Interviewer: The target is ferrous iron transport protein A from Oscillatoriales: MNTNTYLRNLAVGCRGRVVGYEMVSGGYTGRLISMGLTPGTEFTLTRHMPLGGCVEIEVQGCNLSLRKHEADALCIEEVDEESTDIEFYN

The starting antibody Fv is: VH: QVQLVQSGAEVKKPGSSVKVSCKASGGTIRKLKISWVRQAPGQGLEWMGWISPKHGYANYAQKFQGRVIITADESSNTAYMELNSLKSEDTAVYYCAKMVLVKSRDSDSVNIRIIGIWGQGTMVTVSS VL: DIVLTQTPLSLPVSLGDQASISCRSSQSLLLSDGNSDLHWYLQKPGQSPKLLIYKASNLASGVPDRFSGSGSGTDFTLKISRVEAEDLGVYFCSQTLSARSHTFGAGTKLELK

Predicted starting complex, target first:
Amino acid sequence: MNTNTYLRNLAVGCRGRVVGYEMVSGGYTGRLISMGLTPGTEFTLTRHMPLGGCVEIEVQGCNLSLRKHEADALCIEEVDEESTDIEFYN
Amino acid sequence: QVQLVQSGAEVKKPGSSVKVSCKASGGTIRKLKISWVRQAPGQGLEWMGWISPKHGYANYAQKFQGRVIITADESSNTAYMELNSLKSEDTAVYYCAKMVLVKSRDSDSVNIRIIGIWGQGTMVTVSS
Amino acid sequence: DIVLTQTPLSLPVSLGDQASISCRSSQSLLLSDGNSDLHWYLQKPGQSPKLLIYKASNLASGVPDRFSGSGSGTDFTLKISRVEAEDLGVYFCSQTLSARSHTFGAGTKLELK
Repeated sequence: MNTNTYLRNLAVGCRGRVVGYEMVSGGYTGRLISMGLTPGTEFTLTRHMPLGGCVEIEVQGCNLSLRKHEADALCIEEVDEESTDIEFYN
Repeated sequence: QVQLVQSGAEVKKPGSSVKVSCKASGGTIRKLKISWVRQAPGQGLEWMGWISPKHGYANYAQKFQGRVIITADESSNTAYMELNSLKSEDTAVYYCAKMVLVKSRDSDSVNIRIIGIWGQGTMVTVSS
Repeated sequence: DIVLTQTPLSLPVSLGDQASISCRSSQSLLLSDGNSDLHWYLQKPGQSPKLLIYKASNLASGVPDRFSGSGSGTDFTLKISRVEAEDLGVYFCSQTLSARSHTFGAGTKLELK
């Protein structure tokens, strides 16, 4: 089971930190680096785009739009979330 | 269970400011996300913004950007919404609300954050 | 911003009637997991709003099963199979796709007669 967290799973408004890149999607690593998305970079997820896959994030006051494949290639960890306010729904 | 108790009704003059408080009980405000929503008399709901007190990070609706300041004080377990340059159109009930994270056990699910528990509301009347 | 359009704006009913309320979104609310970011609230007279339904069709805790939600993408429906007096009030749909823009429909007032 893959235990990594990805942008597609984050709730809007969550803060995250880049931890690495998905190796099977390695063709996008150079693109993500050129966008400034390197390990240790913190961001806020600002929007899930309609019709699936694309996300918008904010990094140091600048908005970045990531296509589905770019977002799926980025491995992240949540910085802002605490488990005590989580509700699970089926 | 978290409860949110808001400050009492206020009557204000145009051009002044109002600061509404929202005290959390049954939980620590640092661990919450708090939205502010207003409702003019007989009207619908209008979202103003929200705060993550842990980081002091706030988001504002475009309409209120520059006029609203949303803050939190961890020592008093209280969130605040300050609205400046009041106009008669700002007459409304102002609600604070706790956001809840909606997660699924399915690892492919998109998590979302929605408004769950609302305070009792604070009437702010702006009149000359 | 995403505009949510509710119809009807007023829905007169008798107790025991079925009721149906529509919400249309100016943009798709479909998420990458196939769910829709559309939620329903009830505001009873003199009270704060309460969450009824989240992600289009999931009942919030404590909500009676006479309430149901359906729809996906842009068109959504809330139904009440048998209206009770405690169901009277204003129903709002809501979306939260953006951290900087949460919007509500204008509301549907469910009232007697």

Where do they meet?

Designer: Every structure and outcome here is computed, and none is measured. H: and L: mark the antibody's heavy and light chains, target residues have no prefix, and numbering is sequential along each chain.

CDR-H3 pairs its backbone with the target's tail at Glu87 and Tyr89, and also reaches Asn9. CDR-L3 runs along Thr46 to His48, while CDR-H2 covers Gly13, Arg15 and Thr44. Each variant is built on, and compared with, the best design so far, the incumbent.

Interviewer: Estimate whether H:Lys33→Phe + L:Ser32→Val improves, impairs or maintains binding.

Designer: It likely impairs it, so the starting design stays. H:Lys33 grazes Glu81 and L:Ser32 rests against Gly52. With both made hydrophobic, no reliable pose emerges, leaving the cause unclear.

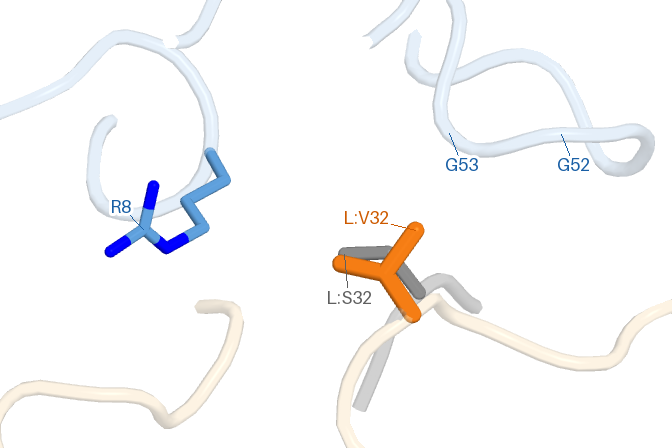
L:Ser32→Val near Arg8, Gly52 and Gly53, with the old side chain gray, the new one orange and target residues blue. Dashes in these pictures mark polar contacts in a single prediction; some don't hold up in repeat predictions, and the text doesn't count them.

Interviewer: Would you keep or drop H:Lys103→Arg + H:Asp106→Thr + H:Asn111→Ser + L:Ser98→Glu?

Designer: Keep it as the incumbent; predicted binding improves. L:Ser98 only leans on Arg47, whereas glutamate adds a salt bridge. H:Arg103 retains the tail pairing, gives up packing against Ile86 and hydrogen-bonds to Asn9's backbone. H:Ser111 moves a backbone pairing from Asn9 to Arg8, and H:106 has no lasting contact either way. The new charge pair plausibly helps, but no mutation is isolated.

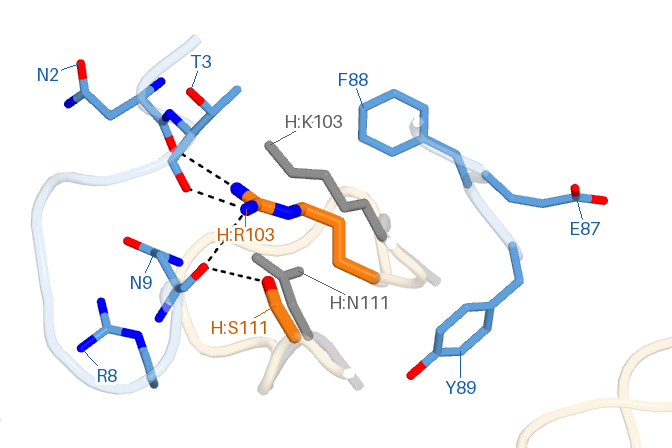
H:Lys103→Arg and H:Asn111→Ser with Arg8, Asn9 and Glu87 to Tyr89.

Interviewer: Is H:Asn59→Ser + H:Leu101→Tyr + H:Ser104→Phe + L:Glu98→Gln predicted to bind more strongly?

Designer: No, it is predicted to bind far more weakly, and cannot be placed with confidence. In the incumbent, these positions touch Gly13, the tail and Arg47. Glutamine cannot keep the Arg47 salt bridge, and two new rings might crowd the tail.

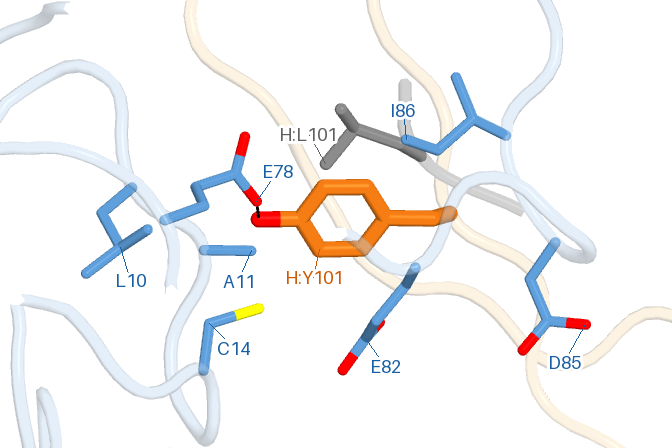
H:Leu101→Tyr near Glu82, Asp85 and Ile86.

Interviewer: Comment on whether L:Thr96→Tyr + L:Ala99→Val favours or disfavours binding.

Designer: It strongly favours predicted binding and becomes the incumbent. L:Thr96 hardly reaches Val12, but tyrosine packs against it. L:Val99 also meets Val12 while preserving alanine's packing and backbone bond with Thr46. Together they probably bury this hydrophobic spot better. Elsewhere, H:Arg103 replaces H:Lys33 as Glu78's salt-bridge partner.

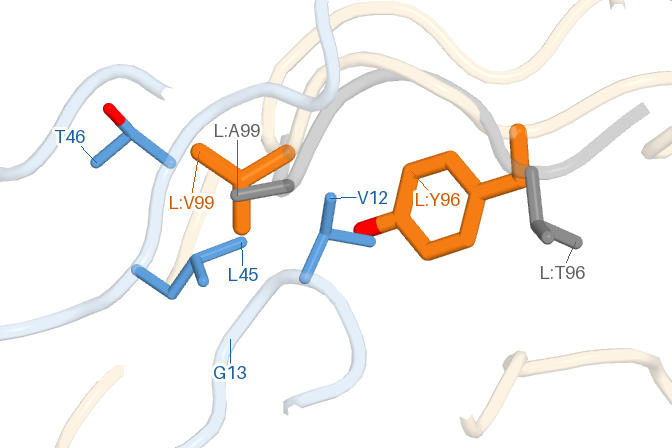
L:Ala99→Val and L:Thr96→Tyr with Val12 and Thr46.

Interviewer: What is your estimate for H:Thr106→Asp + H:Ser111→Asn + H:Arg113→Ala + L:Glu98→Ser?

Designer: It likely impairs binding. Three mutations restore starting residues, with little change in their own contacts. The fourth removes H:Arg113's hydrogen bond to the Val12 backbone, which alanine's side chain cannot make. The L:Arg100 salt bridge to Glu58 also goes, so several losses may contribute.

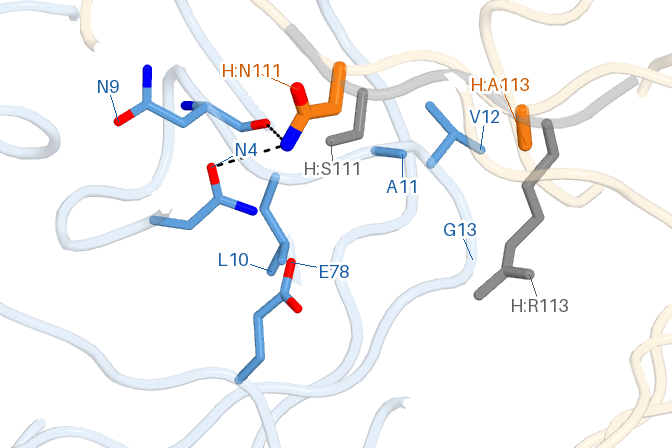
H:Ser111→Asn and H:Arg113→Ala beside Asn9, Ala11 and Val12.

Interviewer: Would you keep H:His55→Tyr + H:Asp108→Asn + H:Val110→Thr + H:Ser111→Asn?

Designer: Drop it; predicted binding suffers greatly. H:His55 lies against Arg15 and hydrogen-bonds to Asp80; tyrosine exchanges those interactions for a bond to Val79's backbone. H:Asn111 loses the Ala11 packing, and H:108 stays peripheral. H:Thr110 gains a bond to Arg8's backbone, apparently without compensating.

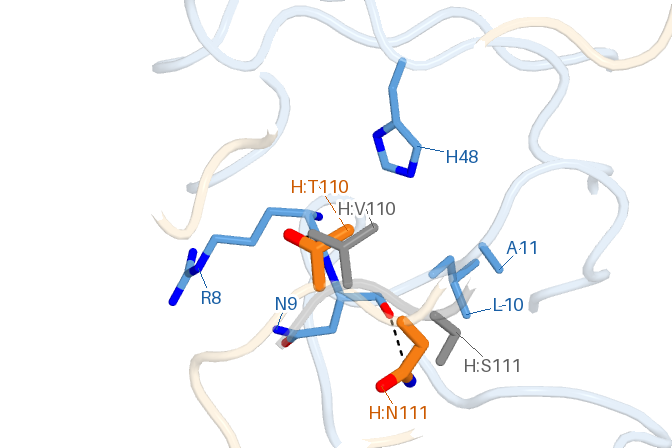
H:Ser111→Asn and H:Val110→Thr with Arg8, Asn9, Ala11 and His48.

Interviewer: Should H:Ser109→Gly + H:Ser111→Tyr + L:Glu98→Asn + L:Val99→Ser bind more strongly?

Designer: No, modelled binding is much weaker, with no dependable pose. Both heavy-chain serines hold Asn9 in the incumbent, where tyrosine may not fit. On the light chain, the mutations remove the charge beside Arg47 and hydrophobic cover for Val12. Any of these could matter.

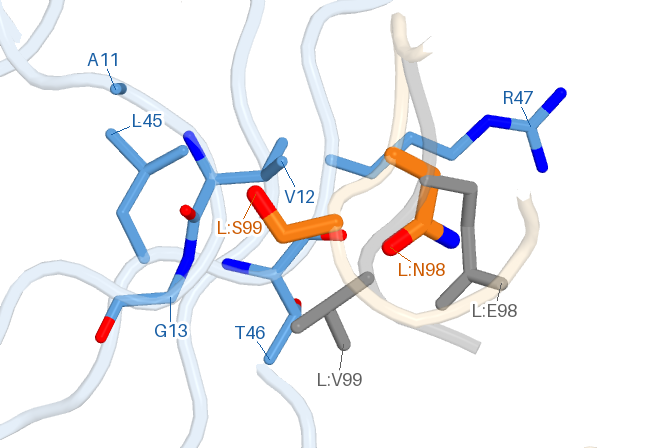
L:Val99→Ser and L:Glu98→Asn, overlaid on the incumbent's pose, near Val12, Thr46 and Arg47.

Interviewer: Does H:Lys33→Gln + H:Ile115→Leu + L:Tyr96→Thr + L:Glu98→Asn favour binding?

Designer: It heavily disfavours it in the prediction. Threonine at L:96 again falls short of packing on Val12, and L:Asn98 touches Arg47 without a complementary charge. Neither heavy-chain position has a firm contact before or after, so I suspect the light-chain pair.

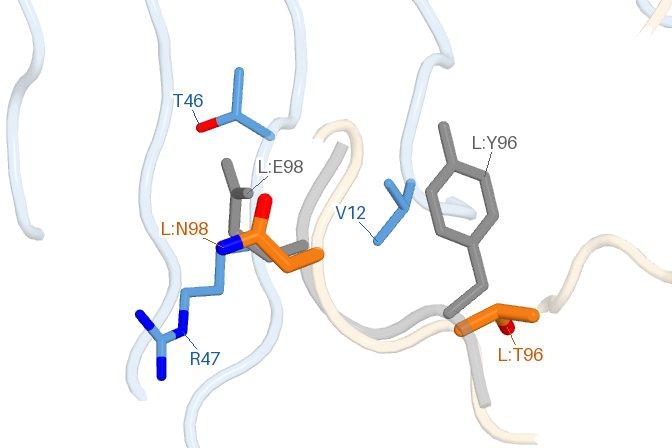
L:Glu98→Asn and L:Tyr96→Thr with Val12, Thr46 and Arg47.

Interviewer: Estimate the effect of H:Arg103→Tyr + H:Asp108→Tyr + H:Val110→Thr + H:Arg113→Lys.

Designer: It likely impairs binding. H:Tyr103 trades the Glu78 salt bridge for packing against Ile86 and Phe88. H:Lys113 stays positive but misses the Val12 backbone bond. H:Thr110 adds a bond to Arg8, and H:108 remains marginal. The arginines' polar contacts may be worth more than the gains.

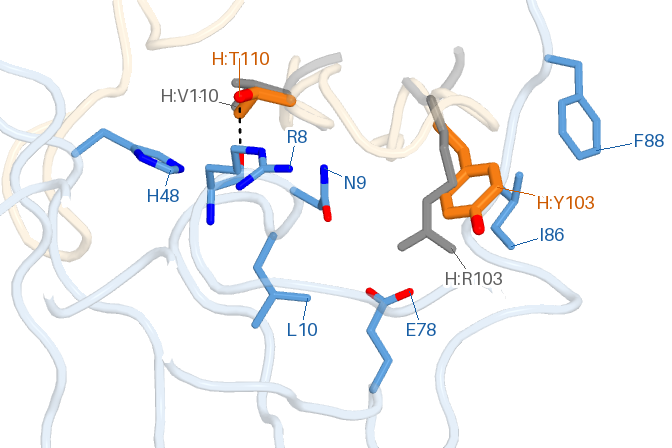
H:Arg103→Tyr and H:Val110→Thr with Arg8, His48, Glu78, Ile86 and Phe88.

Interviewer: Keep or drop H:Tyr57→Phe + L:Leu31→Met + L:Tyr54→Ile + L:Leu97→Arg?

Designer: Drop it; computed binding falls sharply. The pose shifts, H:57 leaves Thr44, and both L:31 and L:97 let go of His48. L:Ile54 picks up Tyr89, but L:Tyr96 and H:Arg113 lose their hold on Val12. Extra tail contacts seem a poor substitute for these.

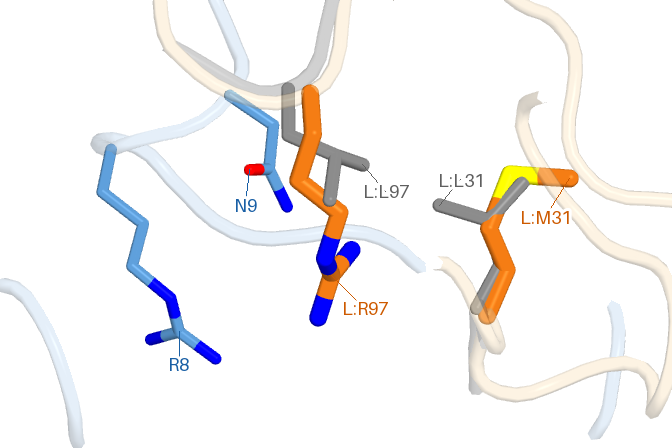
L:Leu97→Arg and L:Leu31→Met, with the incumbent overlaid on the new pose and Arg8 and Asn9 drawn.

Interviewer: Is H:Arg113→Ser + L:Lys55→Glu predicted to bind more strongly?

Designer: No, the prediction is far weaker binding. Serine only brushes Ala11 and Val12, losing arginine's bond to the Val12 backbone. L:55 has no stable contact in either form, which points toward H:113, though reversing a charge could also matter against this acidic tail.

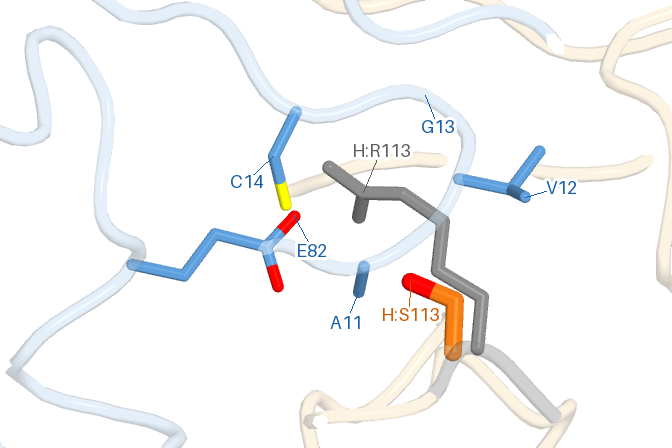
H:Arg113→Ser near Ala11, Val12 and Glu82.

Interviewer: Comment on H:Arg113→Lys + L:Ser28→Gly + L:Leu31→Phe + L:Tyr54→Arg.

Designer: It disfavours predicted binding. Lysine again fails to bond with Val12, suggesting that arginine's reach and branched head matter beyond charge. L:Gly28 loosens the Pro50 contact, while L:Phe31 retains His48. A new salt bridge from L:Arg54 to Glu87 does not rescue the combination.

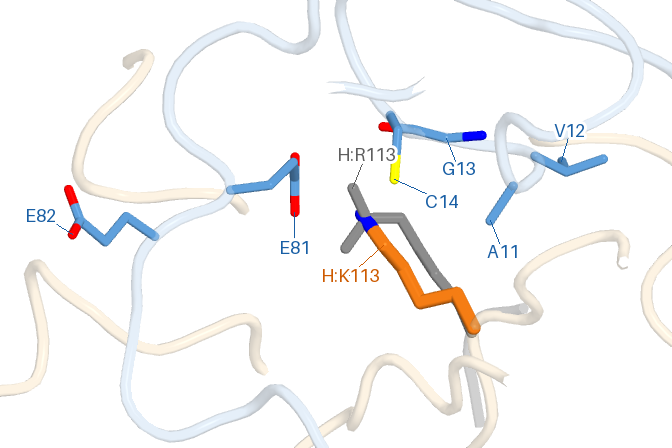
H:Arg113→Lys with Ala11 to Cys14, Glu81 and Glu82.

Interviewer: Does H:Lys54→Leu + L:Leu31→Phe improve, impair or maintain binding?

Designer: It likely impairs it, and the contacts don't explain why. Leucine sits against Asp80, which lysine only skims, and L:31 keeps His48. Removing a positive charge beside an acid might be costly, but the phenylalanine could equally be responsible.

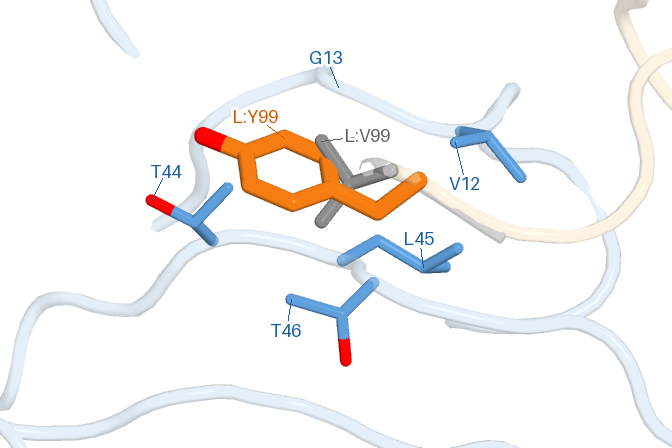
H:Lys54→Leu beside Asp80.

Interviewer: Would you keep H:Lys33→Arg + H:Val110→Ser + L:Ser32→Gln + L:Val99→Tyr?

Designer: Drop it; expected binding suffers greatly. H:Arg33 bonds to Gly13, L:Gln32 to Gly53 and Lys68, and L:Tyr99 extends onto Gly13 and Thr44. However, H:Ser110 swaps His48 packing for an Arg8 bond, H:Trp50 leaves Gly13, and L:Arg100 loses Glu58. The larger tyrosine may displace its neighbours.

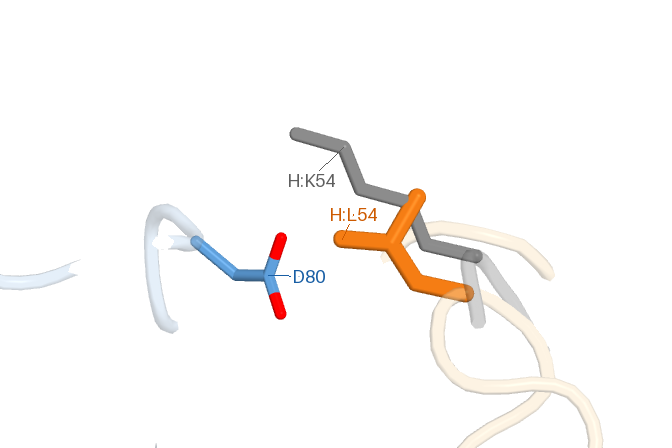
L:Val99→Tyr with Val12, Gly13, Thr44 and Thr46.

Interviewer: Should H:Arg103→Leu + H:Ser104→Trp + H:Val110→Gln + L:Leu97→Ser bind more strongly?

Designer: No, it is modelled as much weaker. H:Leu103 touches Ile86 and pairs with Glu87 but cannot bridge to Glu78, and H:Trp104 finds little to hold. H:Gln110 hydrogen-bonds to His48 and L:Ser97 keeps its backbone bond there, yet L:Leu31 detaches. His48 may prefer hydrophobic neighbours.

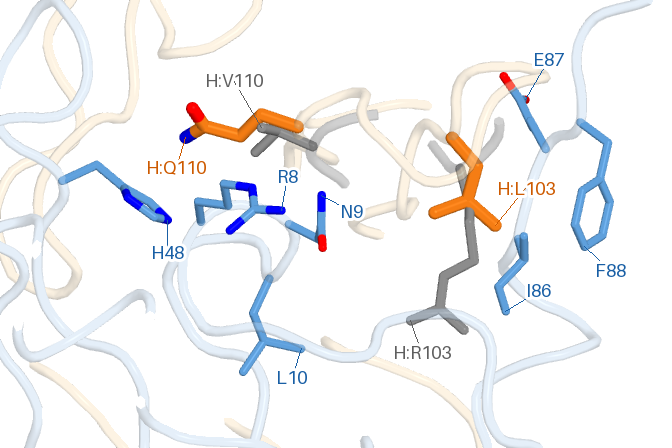
H:Arg103→Leu and H:Val110→Gln with His48, Ile86 and Glu87.

Interviewer: Does H:Lys33→Ser + H:Val100→Leu + H:Ser104→Gly + H:Arg105→Ser favour or disfavour binding?

Designer: It favours predicted binding, and all four mutations carry forward. H:Leu100 packs against Asp85, which valine scarcely reaches. Where H:Arg105 only grazes Asn90, serine pairs with Phe88's backbone and rests on Tyr89. H:Ser33 and H:Gly104 make little contact, though glycine's flexibility may help the loop align with the tail. Their separate contributions are unknown.

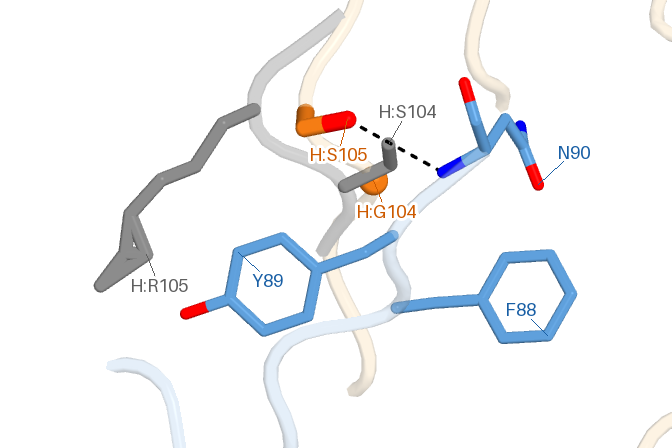
H:Arg105→Ser and H:Ser104→Gly with Phe88, Tyr89 and Asn90.

Interviewer: Estimate the effect of H:Leu101→Ser + H:Ser105→Leu + H:Ser111→Leu + L:Leu97→Phe.

Designer: It likely impairs binding severely. H:Ser101 loses the Glu82 packing, H:Leu105 and L:Phe97 exchange backbone bonds for packing, and H:Leu111 pairs with Arg8 instead of Asn9. The pose moves and the Glu78 salt bridge breaks. Added bulk may disrupt the close backbone pairing.

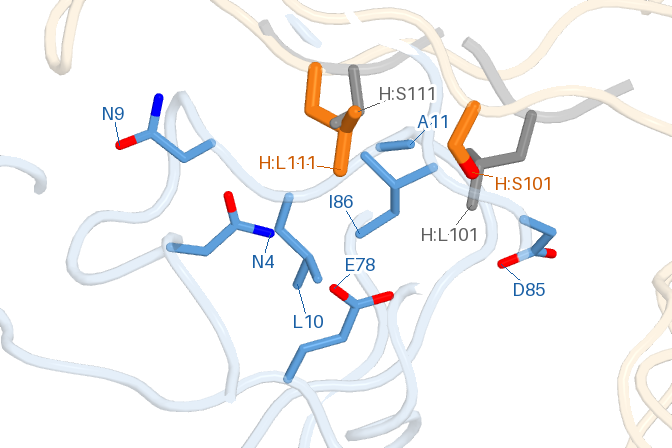
H:Ser111→Leu and H:Leu101→Ser with Asn9, Ala11, Asp85 and Ile86.

Interviewer: Which design is best overall?

Designer: The incumbent carrying H:Lys33→Ser + H:Val100→Leu + H:Lys103→Arg + H:Ser104→Gly + H:Arg105→Ser + H:Asp106→Thr + H:Asn111→Ser + L:Thr96→Tyr + L:Ser98→Glu + L:Ala99→Val. It is predicted to bind far better than the start, with a confidently modelled interface.

Its sequence is: VH: QVQLVQSGAEVKKPGSSVKVSCKASGGTIRKLSISWVRQAPGQGLEWMGWISPKHGYANYAQKFQGRVIITADESSNTAYMELNSLKSEDTAVYYCAKMLLVRGSTSDSVSIRIIGIWGQGTMVTVSS VL: DIVLTQTPLSLPVSLGDQASISCRSSQSLLLSDGNSDLHWYLQKPGQSPKLLIYKASNLASGVPDRFSGSGSGTDFTLKISRVEAEDLGVYFCSQYLEVRSHTFGAGTKLELK

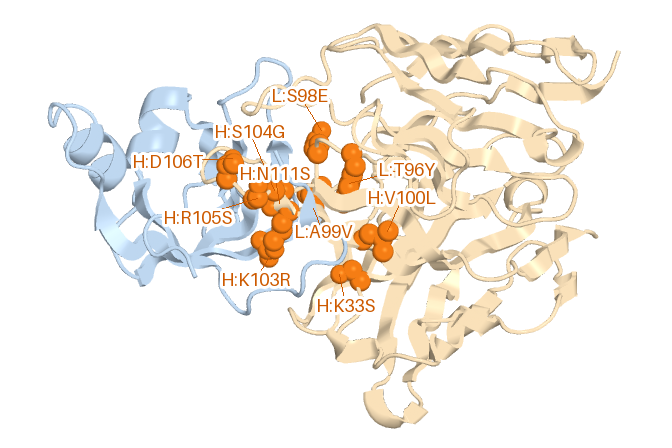
The final complex, with the target pale blue, the binder pale orange and side chains that differ from the start as orange spheres.

Interviewer: What does this target want from a binder?

Designer: The predictions favour backbone pairing along the Asp85 to Phe88 tail, at Asn9, and at Thr46 and His48, with small serines at H:105 and H:111. They favour hydrophobic cover on Val12 from L:Tyr96 and L:Val99, and on His48 from H:Val110 and L:Leu31. Charges are best matched: H:Lys98 with Asp85, H:Arg103 with Glu78, H:Asp108 with Arg8, and L:Glu98 beside Arg47. H:Arg113 reaches both Glu82 and the Val12 backbone.

Because the mutations come in groups, these preferences are inferences. They argue against replacing either arginine, putting polar residues at H:110, or forcing bulky ones into H:111 and L:99, even when new contacts appear.